# Tuning a minibinder against a DUF1737 protein

The target is a DUF1737 domain-containing protein from Paracoccaceae.

Target sequence: MSKIYRFLSEDDTSVFCHKVSDALAKGWELYGSPTQTFDPVKGIMRCGQSVTKDVDAPYTPDMKLGAQ

Starting binder sequence: MSKVEIADEVERRVDRFWDDLEDRLDAMKASGSGGSLDDAMRAAEAVMVDDLRPLWARLSGPQREDAAISVRLQFGPNVALAESILRRVEAS

Predicted complex (target, then binder):
């Protein structure tokens, strides 16, 4: 069993809330606290949220050296 | 291309990277074929690099600096992944 990871990143607007909610609806779980960082390209604040989900990766004897 | 447009173009590709990774893992599970999470990550990274190259080709030097800032920002704590992608895009 492995976990996969995704970092949700979006402008500090209601769109961020929708992005997080969509991820939760798809089975992602919140990981850690949300972040808020200044975006020097756009000149606005940007929100982030790490999320994780469990995945079943099949065992492959031919490729066993790439442990997750 | 404006700074906002650059950041938005990067965002589309970052979102595609994560969607592509999830699709690859779902396909491996559905088919029962061999593969590891690491293999899926490397494949998605290679696609992201190829996806960014046409954008880079359209940008000036200063605009590429803004695009790189956006990549680093939008990958958040995934610093090694962002740097690997940027190194490969900029090597071409």
């Amino acid at each position: 069993m492995s976990k996969i990871y995704r970092f949700l990143s979006e402008d500090d607007t209601s769109v961020f809330c929708h992005k997080v909610s969509d991820a939760l609806a798809k089975g992602w779980e919140l990981y850690g606290s949300p972040t808020q960082t200044f975006d020097p390209v756009k000149g606005i604040m940007r929100c982030g949220q790490s999320v994780t989900k469990d995945v079943d990766a099949p065992y492959t004897p031919d490729m066993k050296l790439g442990a997750q | 291309m404006s700074k906002v447009e650059i950041a938005d173009e990067v965002e589309r590709r970052v979102d595609r990277f994560w969607d592509d990774l999830e699709d690859r893992l779902d396909a491996m599970k559905a088919s029962g074929s061999g593969g590891s999470l690491d293999d899926a990550m490397r494949a998605a990274e290679a696609v992201m690099v190829d996806d960014l190259r046409p954008l880079w080709a359209r940008l000036s030097g200063p605009q590429r600096e803004d695009a790189a800032i956006s990549v680093r920002l939008q990958f958040g704590p995934n610093v090694a992944l962002a740097e690997s992608i940027l190194r490969r895009v900029e090597a071409s």

All structures and binding outcomes here are computed predictions, and none has been checked by experiment.

## 1. Glu22→Lys/Asn78→Gln

In the starting binder, our first reference, Glu22 of helix 1 rests on target Trp28 and forms a salt bridge with target Lys53, while loop residue Asn78 grazes target Tyr5 and Phe7. What happens when the charge is reversed and the amide lengthened?

Prediction: The pair is strongly deleterious, and no reliable binding arrangement emerges. Repulsion between the new lysine and target Lys53 is a likely cause.

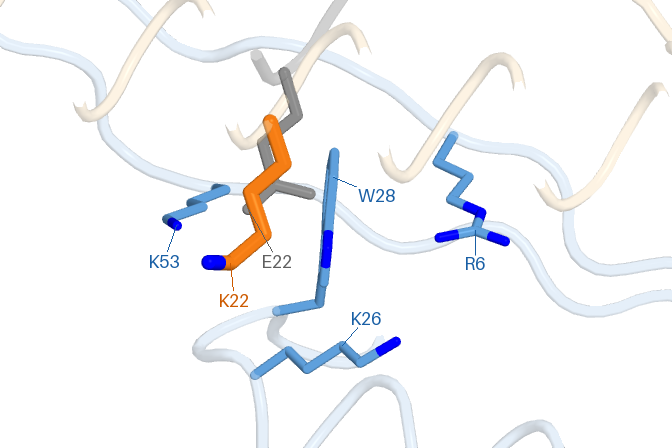
Glu22→Lys, with the old side chain in gray, the new one in orange, and target Arg6, Lys26, Trp28 and Lys53 in blue. In every panel, a dashed line is a polar contact in that particular model; the text goes by what most predictions agree on, which may be fewer bonds.

## 2. Asp19→Asn/Asn78→Gln

Binder Asp19, on helix 1, forms a salt bridge with target Arg6. How does neutralizing it fare alongside the same loop mutation?

Prediction: The candidate is about neutral, so the reference stays. Asn19 loses the bridge, while Gln78 lies against target Tyr5 and hydrogen-bonds to its backbone, so losses and gains may cancel. That Gln78 is tolerated here points to Lys22 as the earlier problem.

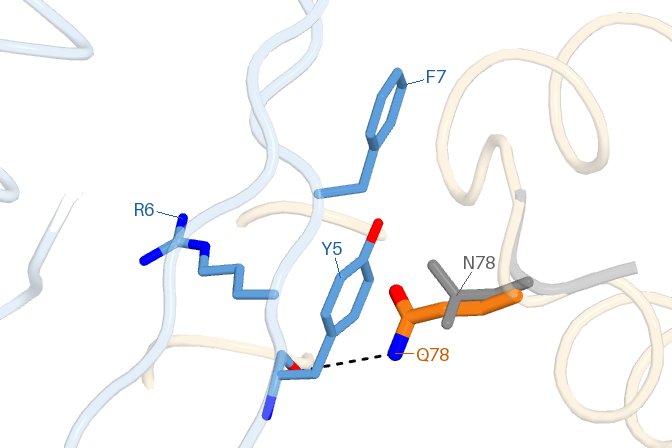
Asn78→Gln beside target Tyr5, Arg6 and Phe7.

## 3. Lys3→Arg/Ser36→Thr

Binder Lys3, at the start of helix 1, leans on Val41 in a target loop, and binder loop residue Ser36 has no lasting target contact. Do two conservative mutations matter?

Prediction: The pair is beneficial and becomes the reference. The binder repositions, and Arg3 keeps the Val41 contact while hydrogen-bonding to the backbone of target Pro40. Binder Glu22 also gains a bridge to target Arg6. Arginine's longer reach and extra donors plausibly help, though its effect is not isolated.

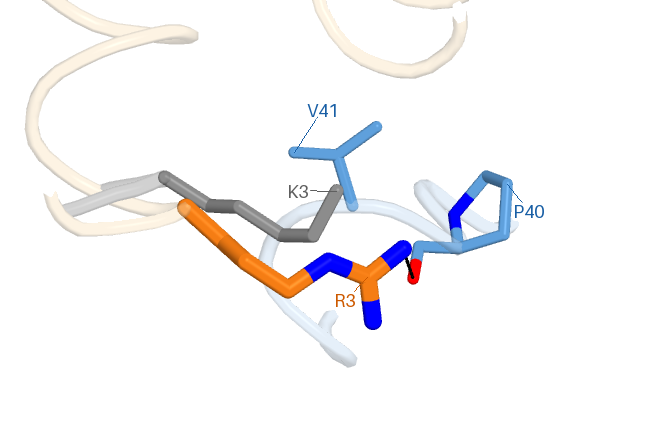
Lys3→Arg beside target Pro40 and Val41.

## 4. Arg3→Pro/Leu73→Gln

Binder Arg3 holds target Pro40 and Val41, while Leu73 on helix 3 nestles against target Thr37, Asp39 and Arg46. Can proline and a polar amide take their places?

Prediction: The candidate comes out far behind. Pro3 still meets Val41 but cannot donate a hydrogen bond. Gln73 touches Asp39 and bonds to the backbone of target Phe38. The binder moves, separating its Trp18 from target Phe7, and either mutation could be responsible.

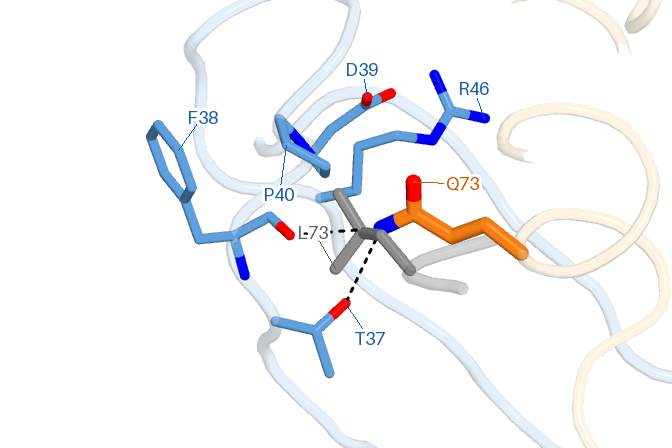
Leu73→Gln among target Thr37, Phe38, Asp39 and Arg46.

## 5. Asp66→Leu/Gln74→Glu

On binder helix 3, Asp66 touches target Val41 and Gln74 touches target Arg46. What comes of offering the valine a hydrophobic neighbor and the arginine an acid?

Prediction: Computed affinity is lower. Leu66 meets Val41 and Glu74 forms a salt bridge with Arg46, but binder Trp18, Glu22 and Leu73 lose target Phe7, Arg6 and Thr37, respectively. The local match apparently fails to repay these losses.

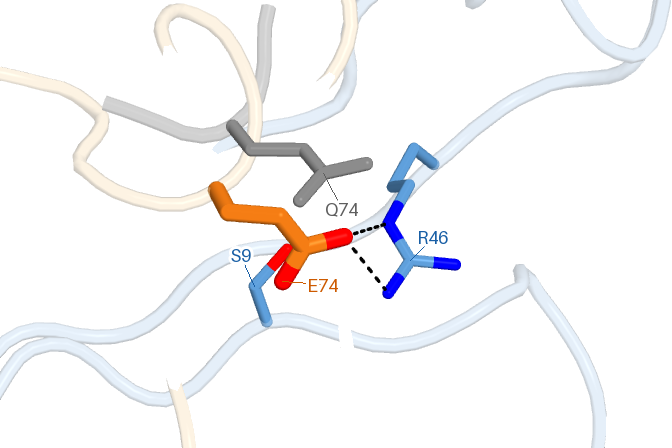
Gln74→Glu near target Ser9 and Arg46.

## 6. Asp26→Glu/Pro77→Leu

Asp26 on binder helix 1 has no regular target partner, whereas loop residue Pro77 sits against target Phe7. What do longer side chains do here?

Prediction: The calculation disfavors them. Glu26 reaches target Lys53 for a salt bridge, but Leu77 loses touch with the target. Proline's rigid ring against an aromatic face may be worth more than an added ion pair.

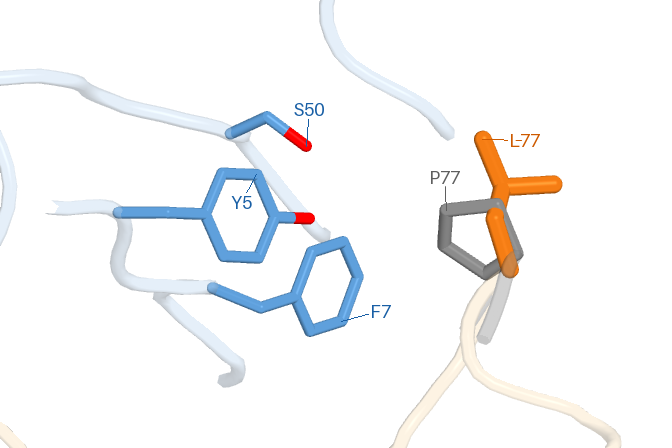
Pro77→Leu with target Tyr5, Phe7 and Ser50.

## 7. Leu73→Tyr/Phe75→His

Binder Leu73 contacts target Thr37, Asp39 and Arg46, and its helix 3 neighbor Phe75 just brushes target Phe7. How do polar rings fare at these sites?

Prediction: They are expected to diminish binding sharply. Tyr73 spreads over target Phe7 and Thr37 through Pro40, hydrogen-bonding to Thr37, while His75 stays marginal. The binder shifts, and its Trp18 and Leu25 lose target Phe7 and Ile4. The extra bulk may win local contacts by unseating helix 1.

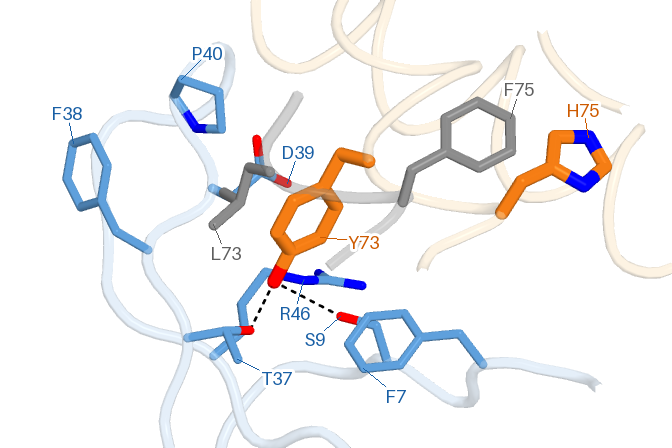
Leu73→Tyr/Phe75→His with target Phe7, Thr37 through Pro40, and Arg46.

## 8. Asp19→Arg/Leu73→Glu

Binder Asp19 pairs with target Arg6, and Leu73 lies against both Asp39 and Arg46 of the target. What if the first turns positive and the second negative?

Prediction: The effect is severely deleterious, and the binder cannot be placed with confidence. Each mutation would put like charges together, Arg19 near Arg6 and Glu73 near Asp39, so either or both may be to blame.

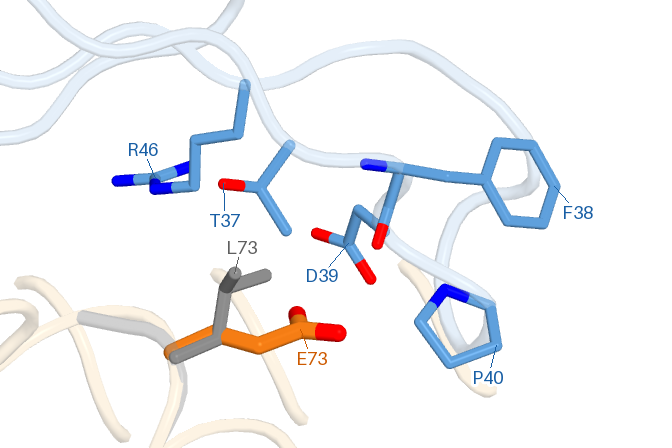
Leu73→Glu laid onto the reference pose, near target Thr37, Asp39 and Arg46.

## 9. Glu22→Asp/Ala30→Pro

Binder Glu22 bridges target Arg6 and Lys53 and touches Trp28, while Ala30, late in helix 1, makes no stable contact. What follows from a shorter acid and a proline?

Prediction: Computed affinity is essentially unchanged, and the reference stays. Asp22 retains only the Lys53 bridge, and Pro30 remains off the interface. Set beside the lysine in candidate 1, this suggests that charge matters more than length at position 22.

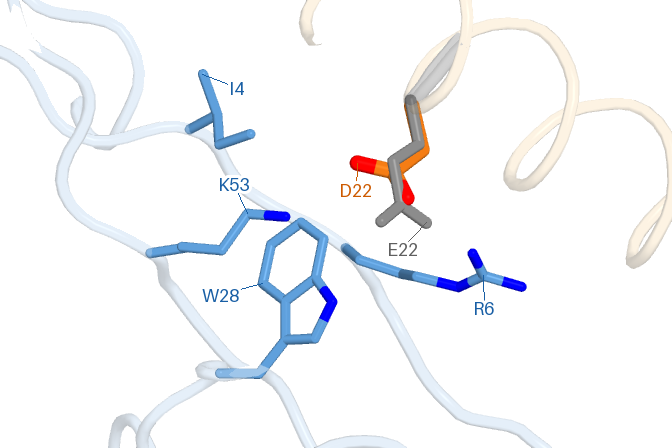
Glu22→Asp, with the old binder laid onto the new pose, near target Arg6, Trp28 and Lys53.

## 10. Ala7→Glu/Phe75→Met

Ala7 on binder helix 1 sits against target Lys42, and binder Phe75 skims target Phe7. How does an acid beside that lysine fare, together with a flexible methionine?

Prediction: The candidate is strongly disfavored and yields no dependable complex. Glutamate might be crowded or repelled by nearby target Asp39, or losing Phe75 might disturb the binder's fold. Without contacts to inspect, these remain guesses.

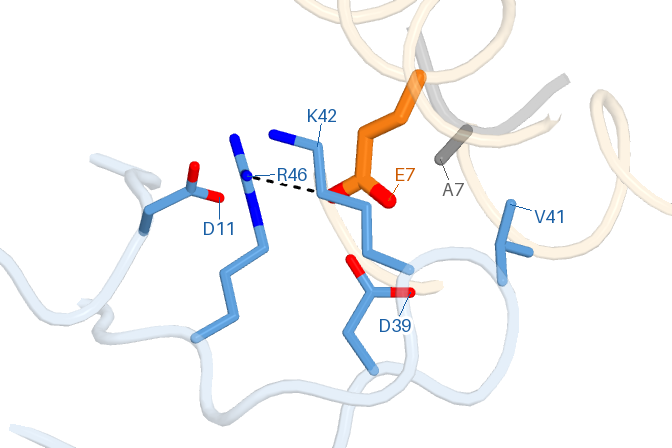
Ala7→Glu with target Asp11, Asp39, Lys42 and Arg46.

## 11. Val4→Ser/Glu11→Gln

On binder helix 1, Val4 lightly touches target Lys42, and Glu11 forms a salt bridge with target Arg46 while lying close to target Glu10. What do uncharged polar residues do here?

Prediction: They are expected to boost binding, and this candidate becomes the reference. Ser4 stays peripheral, while Gln11 hydrogen-bonds to Arg46 and the backbone of target Ser9. The gain probably comes from relieving repulsion with Glu10 while keeping a link to the arginine.

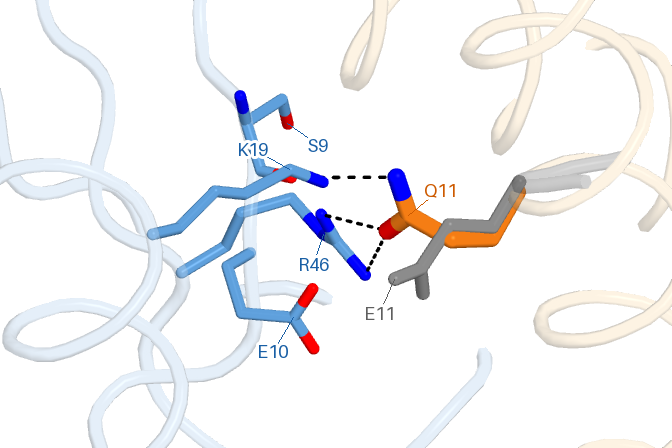
Glu11→Gln among target Ser9, Glu10, Lys19 and Arg46.

## 12. Asp15→Asn/Asp23→Asn

Further along binder helix 1, Asp15 pairs with target Lys19, and Asp23 has no persistent target partner. What happens when these acids also become amides?

Prediction: The candidate comes out behind. Asn15 holds Lys19 by a hydrogen bond instead of a salt bridge, and Asn23 adds no contact. The charge at position 15 therefore seems useful.

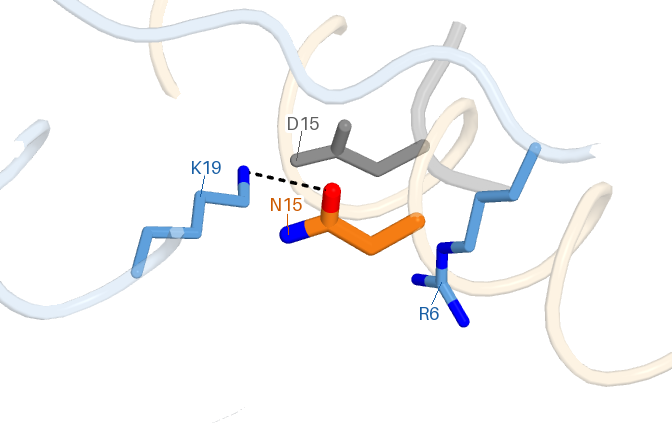
Asp15→Asn beside target Arg6 and Lys19.

## 13. Asp66→Leu/Gln74→Glu

Binder Asp66 and Gln74 still touch target Val41 and Arg46, respectively. How does the pair from candidate 5 behave in the updated reference?

Prediction: It is again deleterious. Leu66 stays on Val41 and Glu74 bridges Arg46, but the binder moves, so its Trp18 loses target Tyr5 and Phe7 and its Asp19 loses target Arg6. These helix 3 mutations appear to cost contacts on helix 1 in both settings.

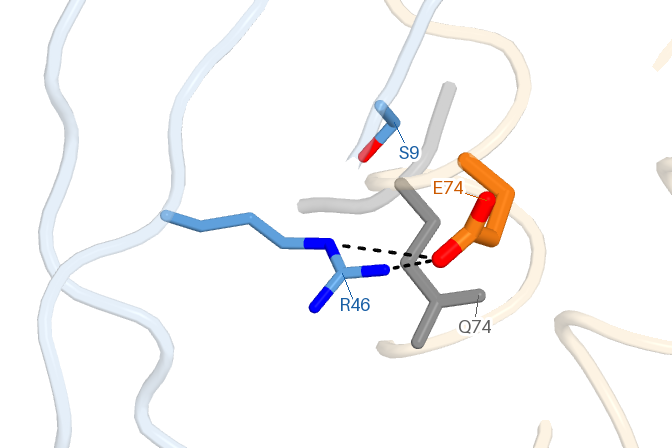
Gln74→Glu with target Ser9 and Arg46.

## 14. Arg3→Glu/Pro77→Val

Binder Arg3 bonds to the backbone of target Pro40 and touches Val41, while Pro77 rests on target Phe7. What do a charge reversal and a branched side chain bring?

Prediction: Computed affinity is far lower. Glu3 and Val77 keep the Val41 and Phe7 contacts, but the Pro40 bond disappears, and binder Trp18 slides off target Tyr5 and Phe7. Losing a donor, loop rigidity or both may explain the displacement.

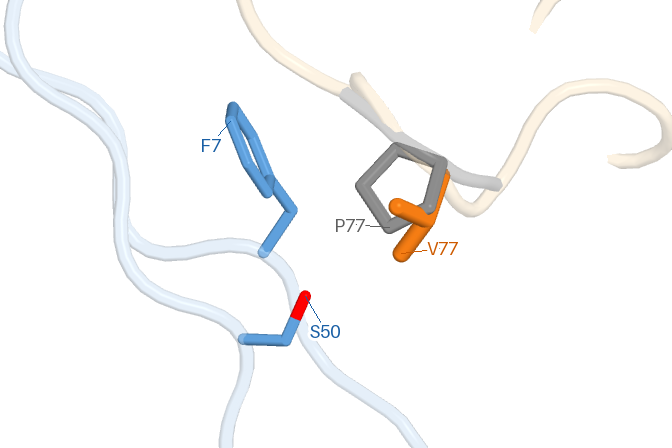
Pro77→Val, with the old binder laid onto the new pose, near target Phe7 and Ser50.

## 15. Asp66→Leu/Leu73→Phe

In the current reference, binder Asp66 meets target Val41, and Leu73 rests only on target Asp39. How does more hydrophobic bulk on helix 3 fare?

Prediction: The calculation heavily disfavors it. Phe73 reaches target Thr37, Asp39 and Arg46, but Leu66 hardly meets Val41, and the repositioned binder loses Trp18's contacts with target Tyr5 and Phe7. As with tyrosine, a ring at position 73 may be too large.

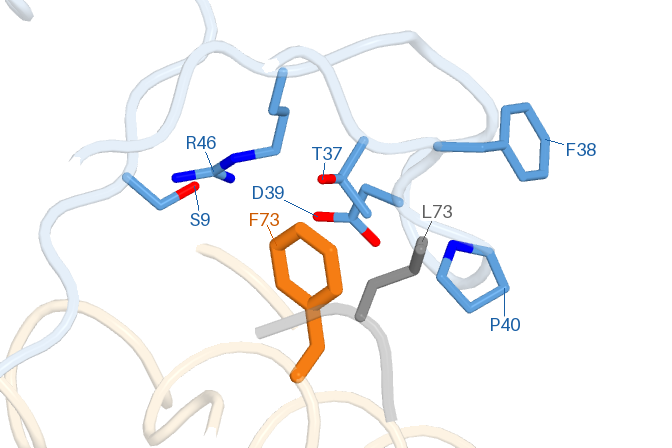
Leu73→Phe among target Thr37, Asp39 and Arg46.

## 16. Lys29→Ala/Leu73→Val

Lys29 on binder helix 1 lies against target Val55, and Leu73 against target Asp39. What if both shrink?

Prediction: The pair is expected to diminish binding. Ala29 only skims target Val55 through Pro58, while Val73 touches Asp39 and target Arg46. The contacts give no clear explanation, though lost lysine packing or valine's poorer fit in helices could contribute.

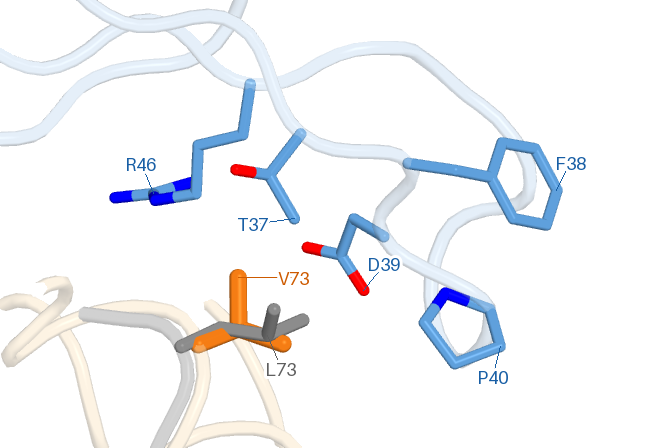
Leu73→Val near target Thr37, Asp39 and Arg46.

## 17. Arg3→Tyr/Asp23→Ser

Binder Arg3 engages target Pro40 and Val41, while Asp23 stays clear of the target. How do an aromatic ring and a small hydroxyl compare?

Prediction: This candidate falls far behind. Tyr3 touches target Asp39, Val41 and Lys42 and hydrogen-bonds to Asp39, and Ser23 finds no partner. The bond to Pro40 is gone, as is binder Gln11's to target Ser9. Broader contact may be a poor substitute for arginine's backbone bond.

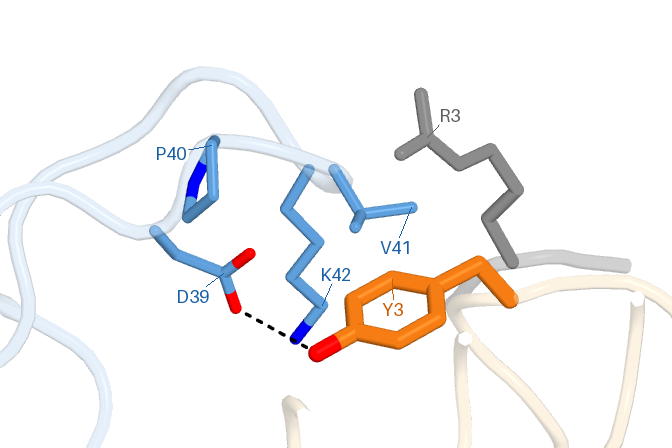
Arg3→Tyr beside target Asp39, Pro40, Val41 and Lys42.

## 18. Gln11→Ser/Arg53→Ala

Binder Gln11 hydrogen-bonds to target Arg46 and the Ser9 backbone, while Arg53 on helix 2 lies outside the interface. What does trimming both do?

Prediction: Computed affinity is higher, making this the reference. Ser11 keeps only the Arg46 bond, and Ala53 makes no contact, but binder Leu73 regains target Thr37 and Arg46. A smaller residue at position 11 may let the arginine settle against the leucine, although Ala53 could also help indirectly.

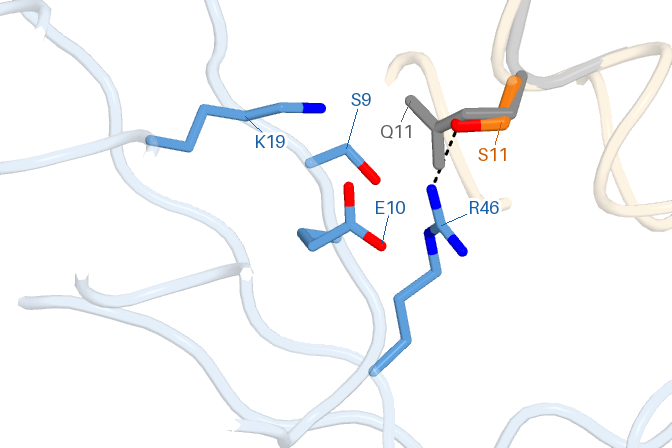
Gln11→Ser among target Ser9, Glu10, Lys19 and Arg46.

## 19. Ser11→Gln/Met28→Gln

Binder Ser11 bonds to target Arg46, and Met28 on helix 1 has no sustained target contact. What happens with glutamine at both sites?

Prediction: The pair is deleterious. Gln11 bonds to Arg46 and recovers the backbone of target Ser9, while Gln28 remains out of contact. This supports a preference for serine at position 11, though the second mutation again prevents a clean attribution.

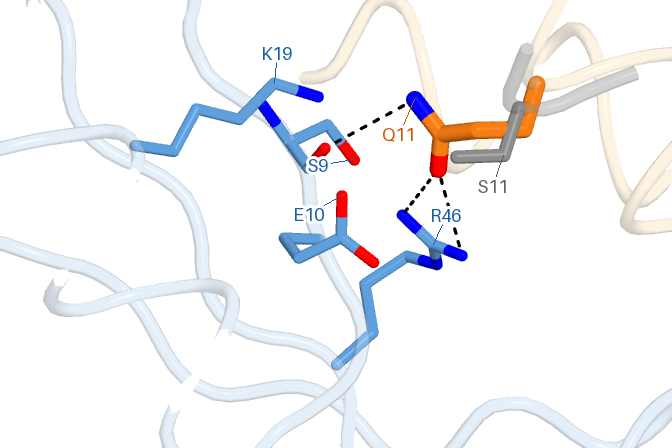
Ser11→Gln with target Ser9, Glu10, Lys19 and Arg46.

## What the predictions favor

The best design is candidate 18, which carries Lys3→Arg/Val4→Ser/Glu11→Ser/Ser36→Thr/Arg53→Ala. It comes out far ahead of the start in the prediction, with a confidently modelled interface.

Final binder sequence: MSRSEIADEVSRRVDRFWDDLEDRLDAMKASGSGGTLDDAMRAAEAVMVDDLAPLWARLSGPQREDAAISVRLQFGPNVALAESILRRVEAS

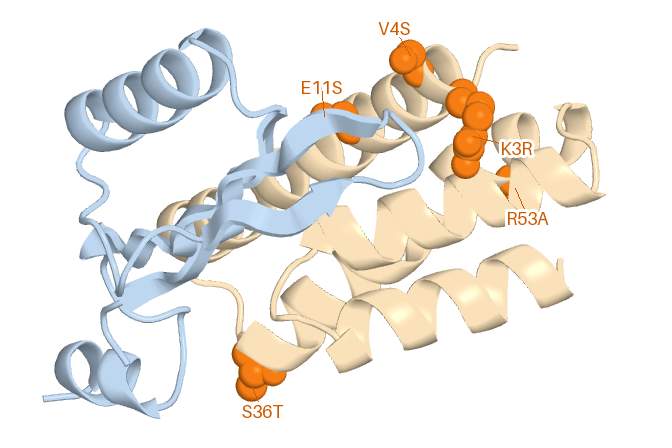
The final complex, with the target in pale blue, the binder in pale orange and side chains that differ from the start as orange spheres.

The predictions favor a binder that covers the target's strands with nonpolar groups: Trp18 on target Tyr5, Arg6 and Phe7, Leu25 on Ile4, and Pro77 on Phe7. Beside them, binder Asn78 hydrogen-bonds to target Tyr5. Acids along helix 1 complement the target's basic residues, with binder Asp8 facing Lys42, Asp15 facing Lys19, Asp19 facing Arg6, and Glu22 facing Arg6 and Lys53. The charges at positions 15 and 22 look worth keeping, while position 19 can tolerate an amide.

Around the target's Thr37 to Arg46 segment, the calculation favors arginine at binder position 3 to reach the loop backbone, alanine at 7, a small neutral hydrogen-bonding residue at 11, and leucine at 73. Binder Asp66, Ile69 and Gln74 complete this patch.

Although all were tested in pairs, the changes the predictions argue against are positive charge at 19 or 22, an acid at 3 or 7, aromatic, polar or shorter replacements for Leu73, loss of Pro77, and Leu66 combined with Glu74. A new salt bridge or a broader local contact tends to be disfavored when it comes with Trp18 leaving its place on the target's strands.